The target is a restriction system protein from Bacilli that contains an Mrr-like N-terminal domain; the sequence here may cover just one domain. Its site spans helices and loops, with acidic side chains beside a hydrophobic patch.

Target: MAIPGFQDFMYPFLQILGDGKEHRLQDLYKELANHFQLTDDEIEETLPSGKQTVLVNRIGWTRTYLNKAGLIKVVR

The binder is an antibody Fv, with each chain numbered sequentially.

Starting design: VH: EVQLQQSGAELVRPGASVKLSCTASGFTITLYGIHWVKQRPEQGLEWIGRINPLIGDTEYDPSFQGKATITADTSSNTAYLELSSLTSEDTAVYYCTRRNLRYGGALEYWGQGTSVTVSS VL: DIQMTQSPASLSASVGETVTITCRASGNIYNRLAWYQQKQGKSPQLLVYNANNLADGVPSRFSGSGSGTQYSLKINSLQPEDFGSYYCQHYTNEYPWTFGGGTKLEVK

A model of the two together, with the target as the first chain:
């Protein structure tokens, strides 16, 4: 299974934050990887630069999009 | 350019614990799982387990449950293997190793190995 | 858990001979199989990945084959530097990963 697009992360991301509590970004990586049942191959896939994984990049875009849309608050 | 530098040889007594280190250069360990492999003298390779430092998940061979603990410190780019309640069966060389996804995810990069000798 | 049964455990051969080492998995590993060479006192080195692909720099006299549960490593026209130990290993999405028991290839 390929890593989902950043739009596919939006609903699970919001579901995790539905408790209204602060969540560490590293915990979100774990919960989202589990939600999509990602394999080690998928988790370790990097962008062409080799400096970031596709997973981290897509979750980052999802976080940015939801924050700009007013659906979440970033507290860093 | 990718290198895994392991800590030096250990001479330890039975019943003690030892913590081995594996420091990565040429990549950030949050990008890749770090695997550990044991090799007793004149014997084959045994997979111990792996950690994915990004998410903190570990996997172990059942025979190493309770013996081995794999951790990582992302700020120092270092993975660790701790061995507890040492016996003569733990006398071995321990390798850390990393996958290369261009080679299908096979273990391409290996540290130089750390010799652990458990002597009474 | 998937077990890897490797044979033979040891093998004597002369330079110039062709040898084959086999590896059987207890379940389908979908060609997620690697072969490693280990010279005495050194770390293992990857030879073959995904059953039949050579890692960069590996001489073409090495070849991997097989599918499902049965896999082989063939070394054509052995060279002096080929003597040492060989291990198969599966790296499927199912843990634990396991190595075959190894084959010690010695000069006759």
């Amino acid at each position: 299974m390929a890593i989902p697009g950043f739009q596919d992360f939006m609903y699970p991301f919001l579901q995790i934050l539905g408790d209204g509590k602060e969540h560490r970004l590293q915990d979100l990586y774990k919960e989202l990887a589990n939600h999509f049942q990602l394999t080690d191959d998928e988790i370790e896939e990097t962008l062409p630069s080799g400096k970031q994984t596709v997973l981290v990049n897509r979750i980052g875009w999802t976080r940015t999009y939801l924050n700009k849309a007013g659906l979440i608050k970033v507290v860093r | 350019e990718v290198q895994l530098q392991q800590s030096g040889a250990e001479l330890v007594r039975p019943g003690a614990s030892v913590k081995l280190s594996c420091t990565a250069s040429g990549f950030t360990i949050t990008l890749y799982g770090i695997h550990w492999v044991k090799q007793r003298p004149e014997q084959g390779l045994e997979w111990i387990g792996r950690i994915n430092p990004l998410i903190g998940d570990t996997e172990y061979d059942p025979s190493f449950q309770g013996k081995a603990t794999i951790t990582a410190d992302t700020s120092s780019n270092t993975a660790y293997l701790e061995l507890s309640s040492l016996t003569s069966e733990d006398t071995a060389v321990y390798y850390c190793t990393r996958r290369n996804l261009r080679y299908g995810g096979a273990l391409e990069y290996w540290g130089q190995g750390t010799s652990v000798t458990v002597s009474s | 858990d998937i077990q890897m049964t490797q044979s033979p455990a040891s093998l004597s051969a002369s330079v110039g001979e062709t040898v084959t080492i086999t590896c059987r998995a207890s379940g389908n590993i979908y060609n997620r199989l690697a072969w490693y060479q280990q010279k005495q006192g050194k770390s293992p080195q990857l030879l073959v990945y995904n059953a039949n692909n050579l890692a960069d720099g590996v001489p073409s006299r090495f070849s991997g084959s097989g599918s499902g549960t049965q896999y082989s490593l063939k070394i054509n026209s052995l060279q002096p530097e080929d003597f040492g130990s060989y291990y198969c290993q599966h790296y499927t999405n199912e843990y634990p990963w396991t190595f075959g028991g190894g084959t010690k290839l010695e000069v006759k």

All structures and outcomes here, contacts included, are computed rather than measured. Each design makes a substitution in the reference, the best design so far, and is compared with it.

Does the heavy R99F design bind the target more tightly than the reference does?

Result: No, it is predicted to bind far less tightly. In CDR-H3, heavy Arg99 forms salt bridges with target Asp41 and Glu44. The Phe99 design has no reliable pose, plausibly because a phenyl ring cannot replace arginine's guanidinium group against these carboxylates.

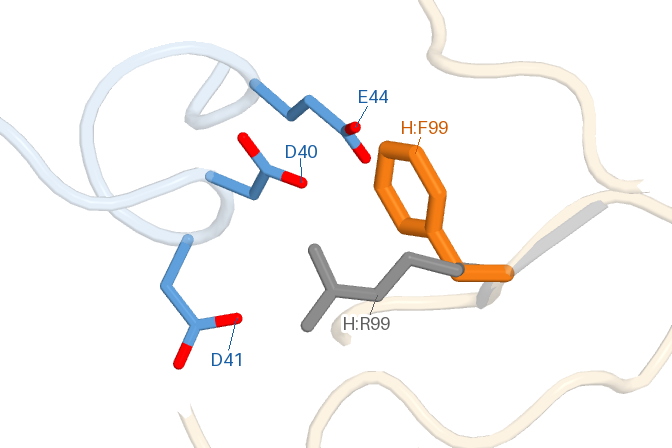
Heavy R99F laid onto the reference pose, with the old side chain gray, the new one orange, and target Asp40, Asp41 and Glu44 blue. Here and below, any dashes link polar atoms that lie close in one sampled model; the text goes by what most predictions agree on, which may be fewer bonds.

What happens to binding when the binder carries heavy I55T?

Result: Predicted binding deteriorates. Heavy Ile55, in CDR-H2, rests against target Tyr29 and Lys30. With threonine the pose is uncertain; its hydroxyl probably suits the aromatic ring and lysine's hydrocarbon stem poorly.

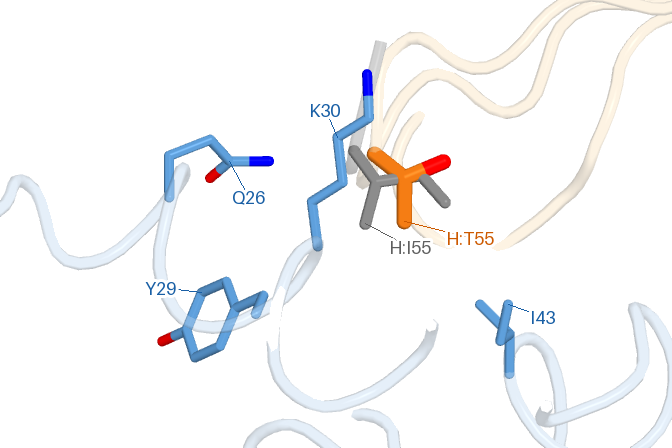
Heavy I55T with target Gln26, Tyr29, Lys30 and Ile43.

True or false: heavy I55V strengthens binding to the target.

Result: False; predicted binding is essentially unchanged, and the reference keeps isoleucine. Valine preserves the packing against target Tyr29 and Lys30. Since it is about the size of threonine, nonpolar character seems to matter more here than length.

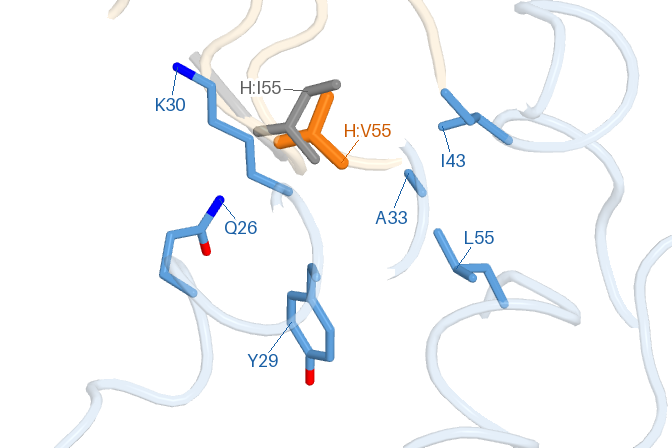
Heavy I55V with target Tyr29, Lys30, Ile43 and their neighbors.

How does heavy L31F rate as a modification to binding?

Result: Neutral, by prediction, so it is not kept. Heavy Leu31, in CDR-H1, lies against target Gln52. With phenylalanine the pose shifts: the ring meets target Tyr29, Ile43, Leu55 and Val56, and heavy Tyr32 reaches target Glu44, Thr46 and Thr53. However, heavy Leu54 leaves target Val56, and heavy Ile55 leaves target Tyr29 and Lys30. The gains and losses appear to cancel.

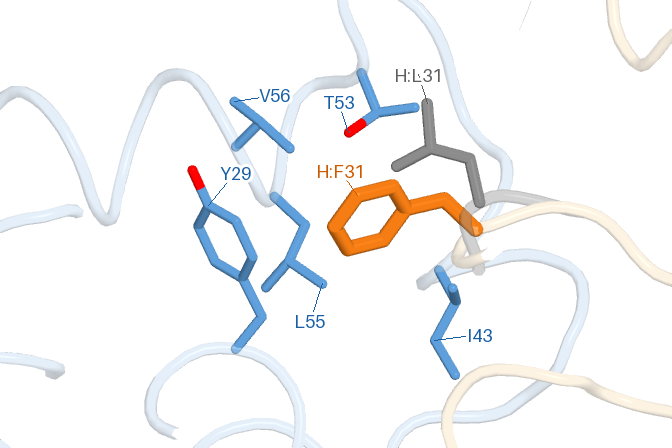
Heavy L31F, with the old binder laid onto the new pose, beside target Tyr29, Ile43, Thr53, Leu55 and Val56.

Which tag fits heavy R99K: better, worse or tie?

Result: Worse, by a large predicted margin. Lysine retains the positive charge, yet no dependable pose emerges. The bridges to target Asp41 and Glu44 may require arginine's reach and broad hydrogen-bonding head.

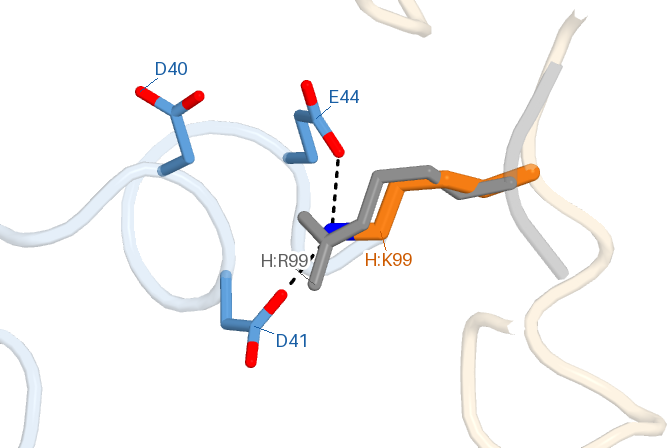
Heavy R99K with target Asp40, Asp41 and Glu44.

Does the heavy G33H design bind more tightly than the reference?

Result: No, it is expected to bind less tightly. Heavy Gly33, in CDR-H1, hydrogen-bonds through its backbone to target Glu44. The histidine design cannot be placed with confidence, perhaps because a bulky side chain obstructs that close approach.

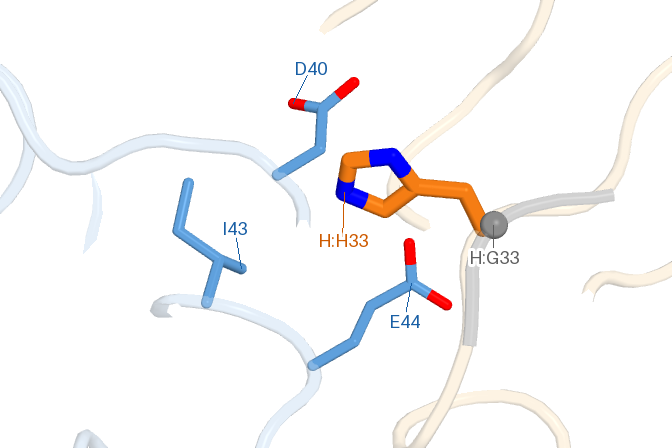
Heavy G33H with target Asp40, Ile43 and Glu44.

What happens to binding with heavy L31E?

Result: Modelled binding deteriorates. Leucine's packing against target Gln52 gives way to an uncertain pose. As phenylalanine is tolerated, this position seems to prefer a hydrophobic side chain to a carboxylate, which is costly to shield from water.

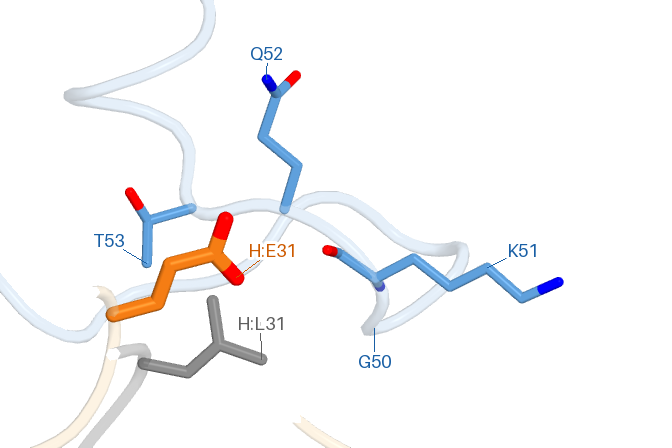
Heavy L31E with target Gly50, Lys51, Gln52 and Thr53.

True or false: heavy E108D strengthens binding.

Result: True, predicted binding improves, and this design becomes the reference. Neither glutamate nor aspartate at this CDR-H3 position touches the target consistently, but heavy Leu101 gains packing against target Asp41 and Glu45. The shorter side chain may act indirectly, by changing how the loop sits.

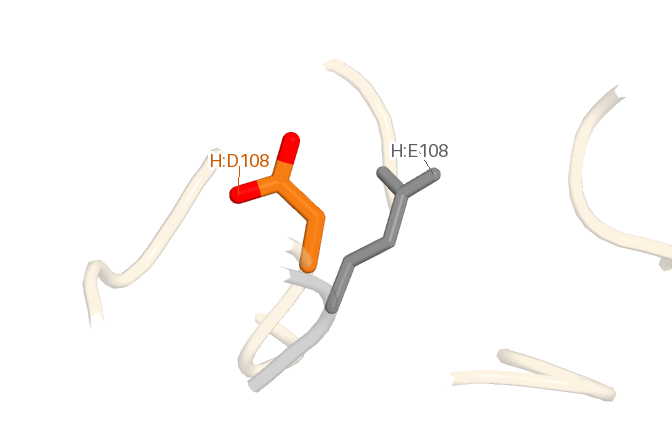
Heavy E108D, with no target residue near enough to draw.

How does light Y95F rate as a modification to binding?

Result: Neutral, as computed, so tyrosine stays. Light Tyr95, in CDR-L3, presses against target Asp40 and hydrogen-bonds to it. Phenylalanine keeps only the packing, while heavy Ile55 picks up target Ile43. The hydroxyl may contribute little, or the new contact may offset its loss.

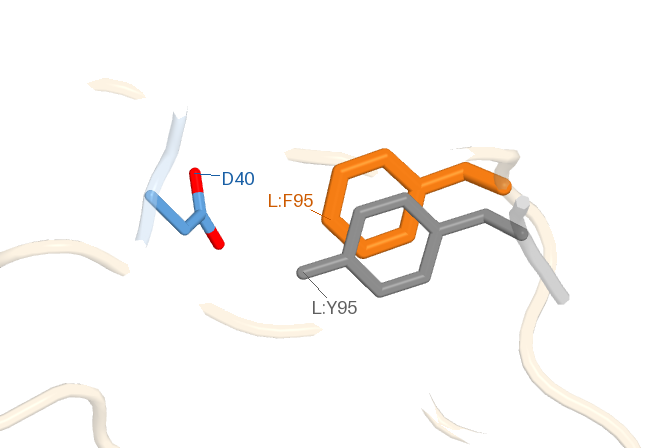
Light Y95F with target Asp40.

Is heavy L101F better, worse or a tie?

Result: A predicted tie, leaving the reference unchanged. Heavy Leu101, in CDR-H3, lies across target Asp41, Glu44 and Glu45; phenylalanine keeps Glu44 and Glu45 but loses Asp41. Elsewhere, heavy Arg99 gains packing against target Asp40, and heavy Arg102 hydrogen-bonds to target Thr46 and the backbone of target Leu47. These additions bring no evident net benefit.

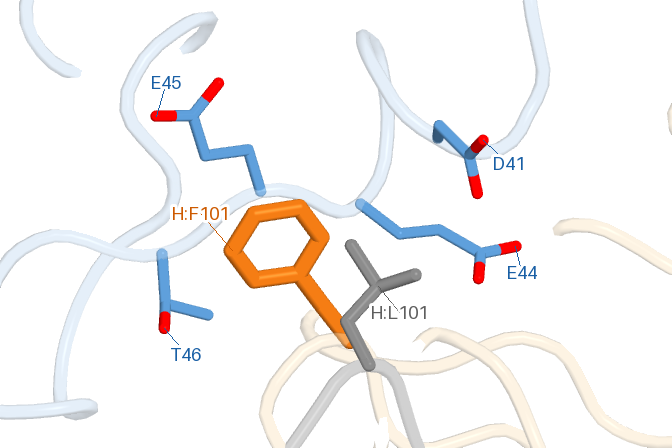
Heavy L101F with target Asp41, Glu44, Glu45 and Thr46.

Does the heavy L54E design bind more tightly than the reference?

Result: No, far less tightly, according to the prediction. Heavy Leu54, in CDR-H2, nestles against target Tyr29 and Val56. Glutamate yields no trustworthy pose, probably because it brings a charge onto this hydrophobic patch.

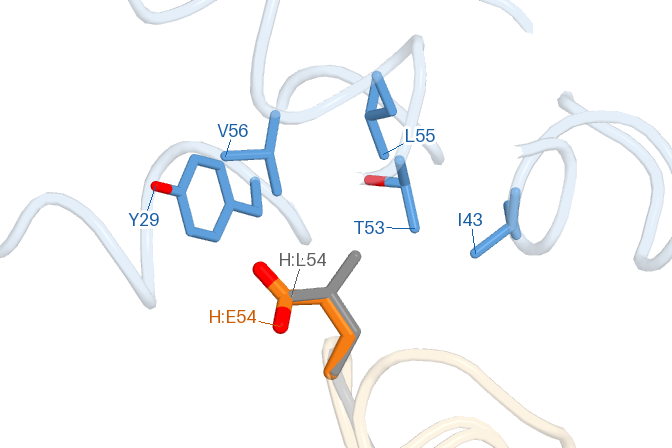
Heavy L54E laid onto the reference pose, with target Tyr29, Ile43, Thr53, Leu55 and Val56.

What happens to binding when the binder carries heavy R50L?

Result: Predicted binding deteriorates sharply. Heavy Arg50, in CDR-H2, forms a salt bridge with target Asp40. The leucine design lacks a convincing pose, presumably because a shorter, uncharged side chain cannot pair with that carboxylate.

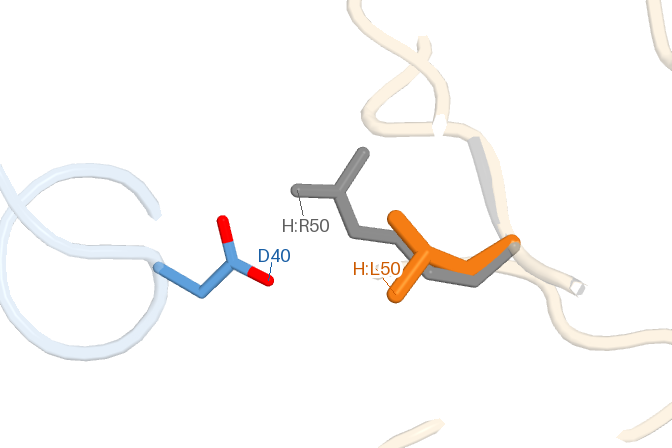
Heavy R50L laid onto the reference pose, with target Asp40.

True or false: heavy R99H strengthens binding.

Result: False; computed binding gets much weaker, and the pose is unreliable. Histidine is shorter than arginine and mostly uncharged at neutral pH, so it probably cannot bridge target Asp41 and Glu44. Together with phenylalanine and lysine, it suggests a need for arginine's shape as well as its charge.

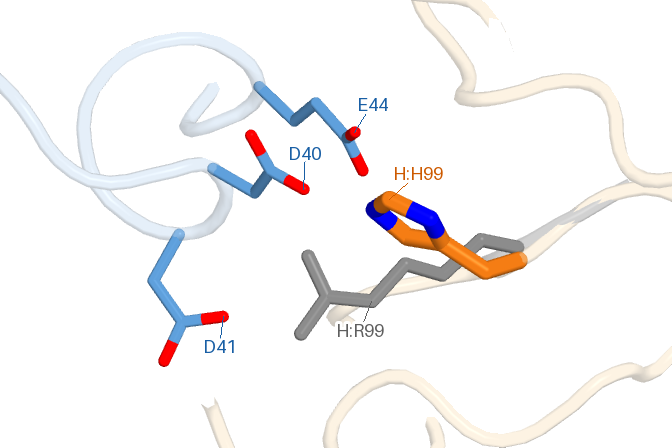
Heavy R99H laid onto the reference pose, with target Asp40, Asp41 and Glu44.

How does heavy N52I rate as a modification to binding?

Result: Beneficial, by prediction, and it joins heavy E108D in the reference. Heavy Asn52, in CDR-H2, hydrogen-bonds to target Glu44. Isoleucine instead sits against target Asp40 and Ile43, and heavy Ile55 also reaches target Ile43. Broader nonpolar packing seems to outweigh the lost bond, perhaps because target Glu44 still has other polar partners.

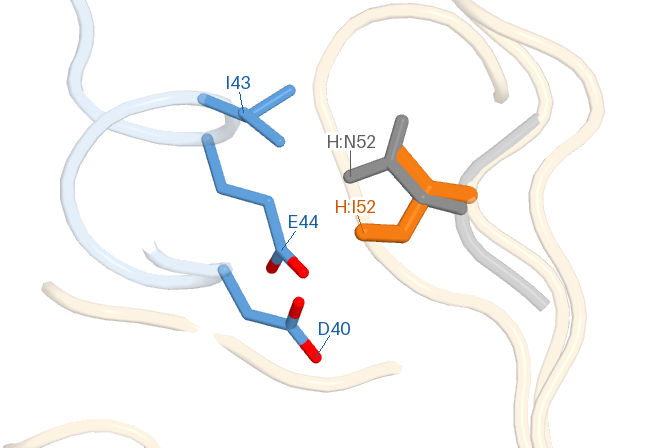
Heavy N52I with target Asp40, Ile43 and Glu44.

Which tag fits heavy Y32L: better, worse or tie?

Result: A tie in predicted binding, so it is not carried forward. Either residue at this CDR-H1 position merely grazes target Glu44. Heavy Leu31 loses contact with target Lys51, and heavy Ile55 with target Ile43, at no clear cost.

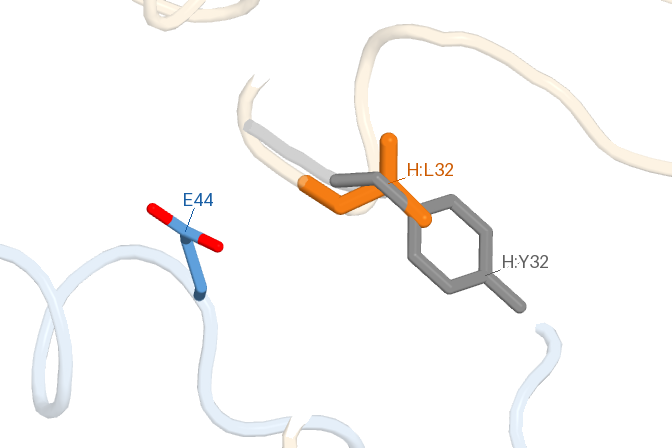
Heavy Y32L with target Glu44.

The best design overall carries heavy E108D and N52I. It is predicted to bind far better than the starting design, with moderate confidence in the modelled interface.

Final design: VH: EVQLQQSGAELVRPGASVKLSCTASGFTITLYGIHWVKQRPEQGLEWIGRIIPLIGDTEYDPSFQGKATITADTSSNTAYLELSSLTSEDTAVYYCTRRNLRYGGALDYWGQGTSVTVSS VL: DIQMTQSPASLSASVGETVTITCRASGNIYNRLAWYQQKQGKSPQLLVYNANNLADGVPSRFSGSGSGTQYSLKINSLQPEDFGSYYCQHYTNEYPWTFGGGTKLEVK

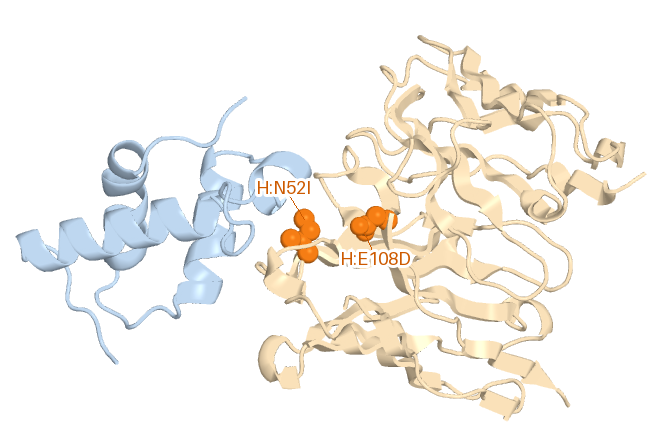
The whole final complex, with the target pale blue, the binder pale orange, and the side chains changed by heavy N52I and E108D as orange spheres.

The predictions favor a binder that meets the target's acidic helix with arginines: heavy Arg50 for target Asp40, and heavy Arg99 for target Asp41 and Glu44, where even lysine falls well short. Light Arg32 also pairs with target Asp41, though no substitution tests it. Nearby, they favor glycine at heavy 33 and accept leucine or phenylalanine at heavy 101, and tyrosine or phenylalanine at light 95. Away from direct contact, aspartate is preferred to glutamate at heavy 108.

Against target Tyr29, Ile43 and Val56, the predictions favor nonpolar side chains from CDR-H2: isoleucine at heavy 52, leucine at heavy 54, and isoleucine or valine at heavy 55. Heavy 31 also does best with a hydrophobic residue. Heavy Asp57, initially paired with target Lys30, ends up near the like charge of target Asp40, a possible but untested liability. The changes to avoid, by these predictions, are replacing heavy Arg50 or Arg99, adding bulk at heavy 33, and putting acidic or polar groups at the hydrophobic heavy positions 31, 54 and 55.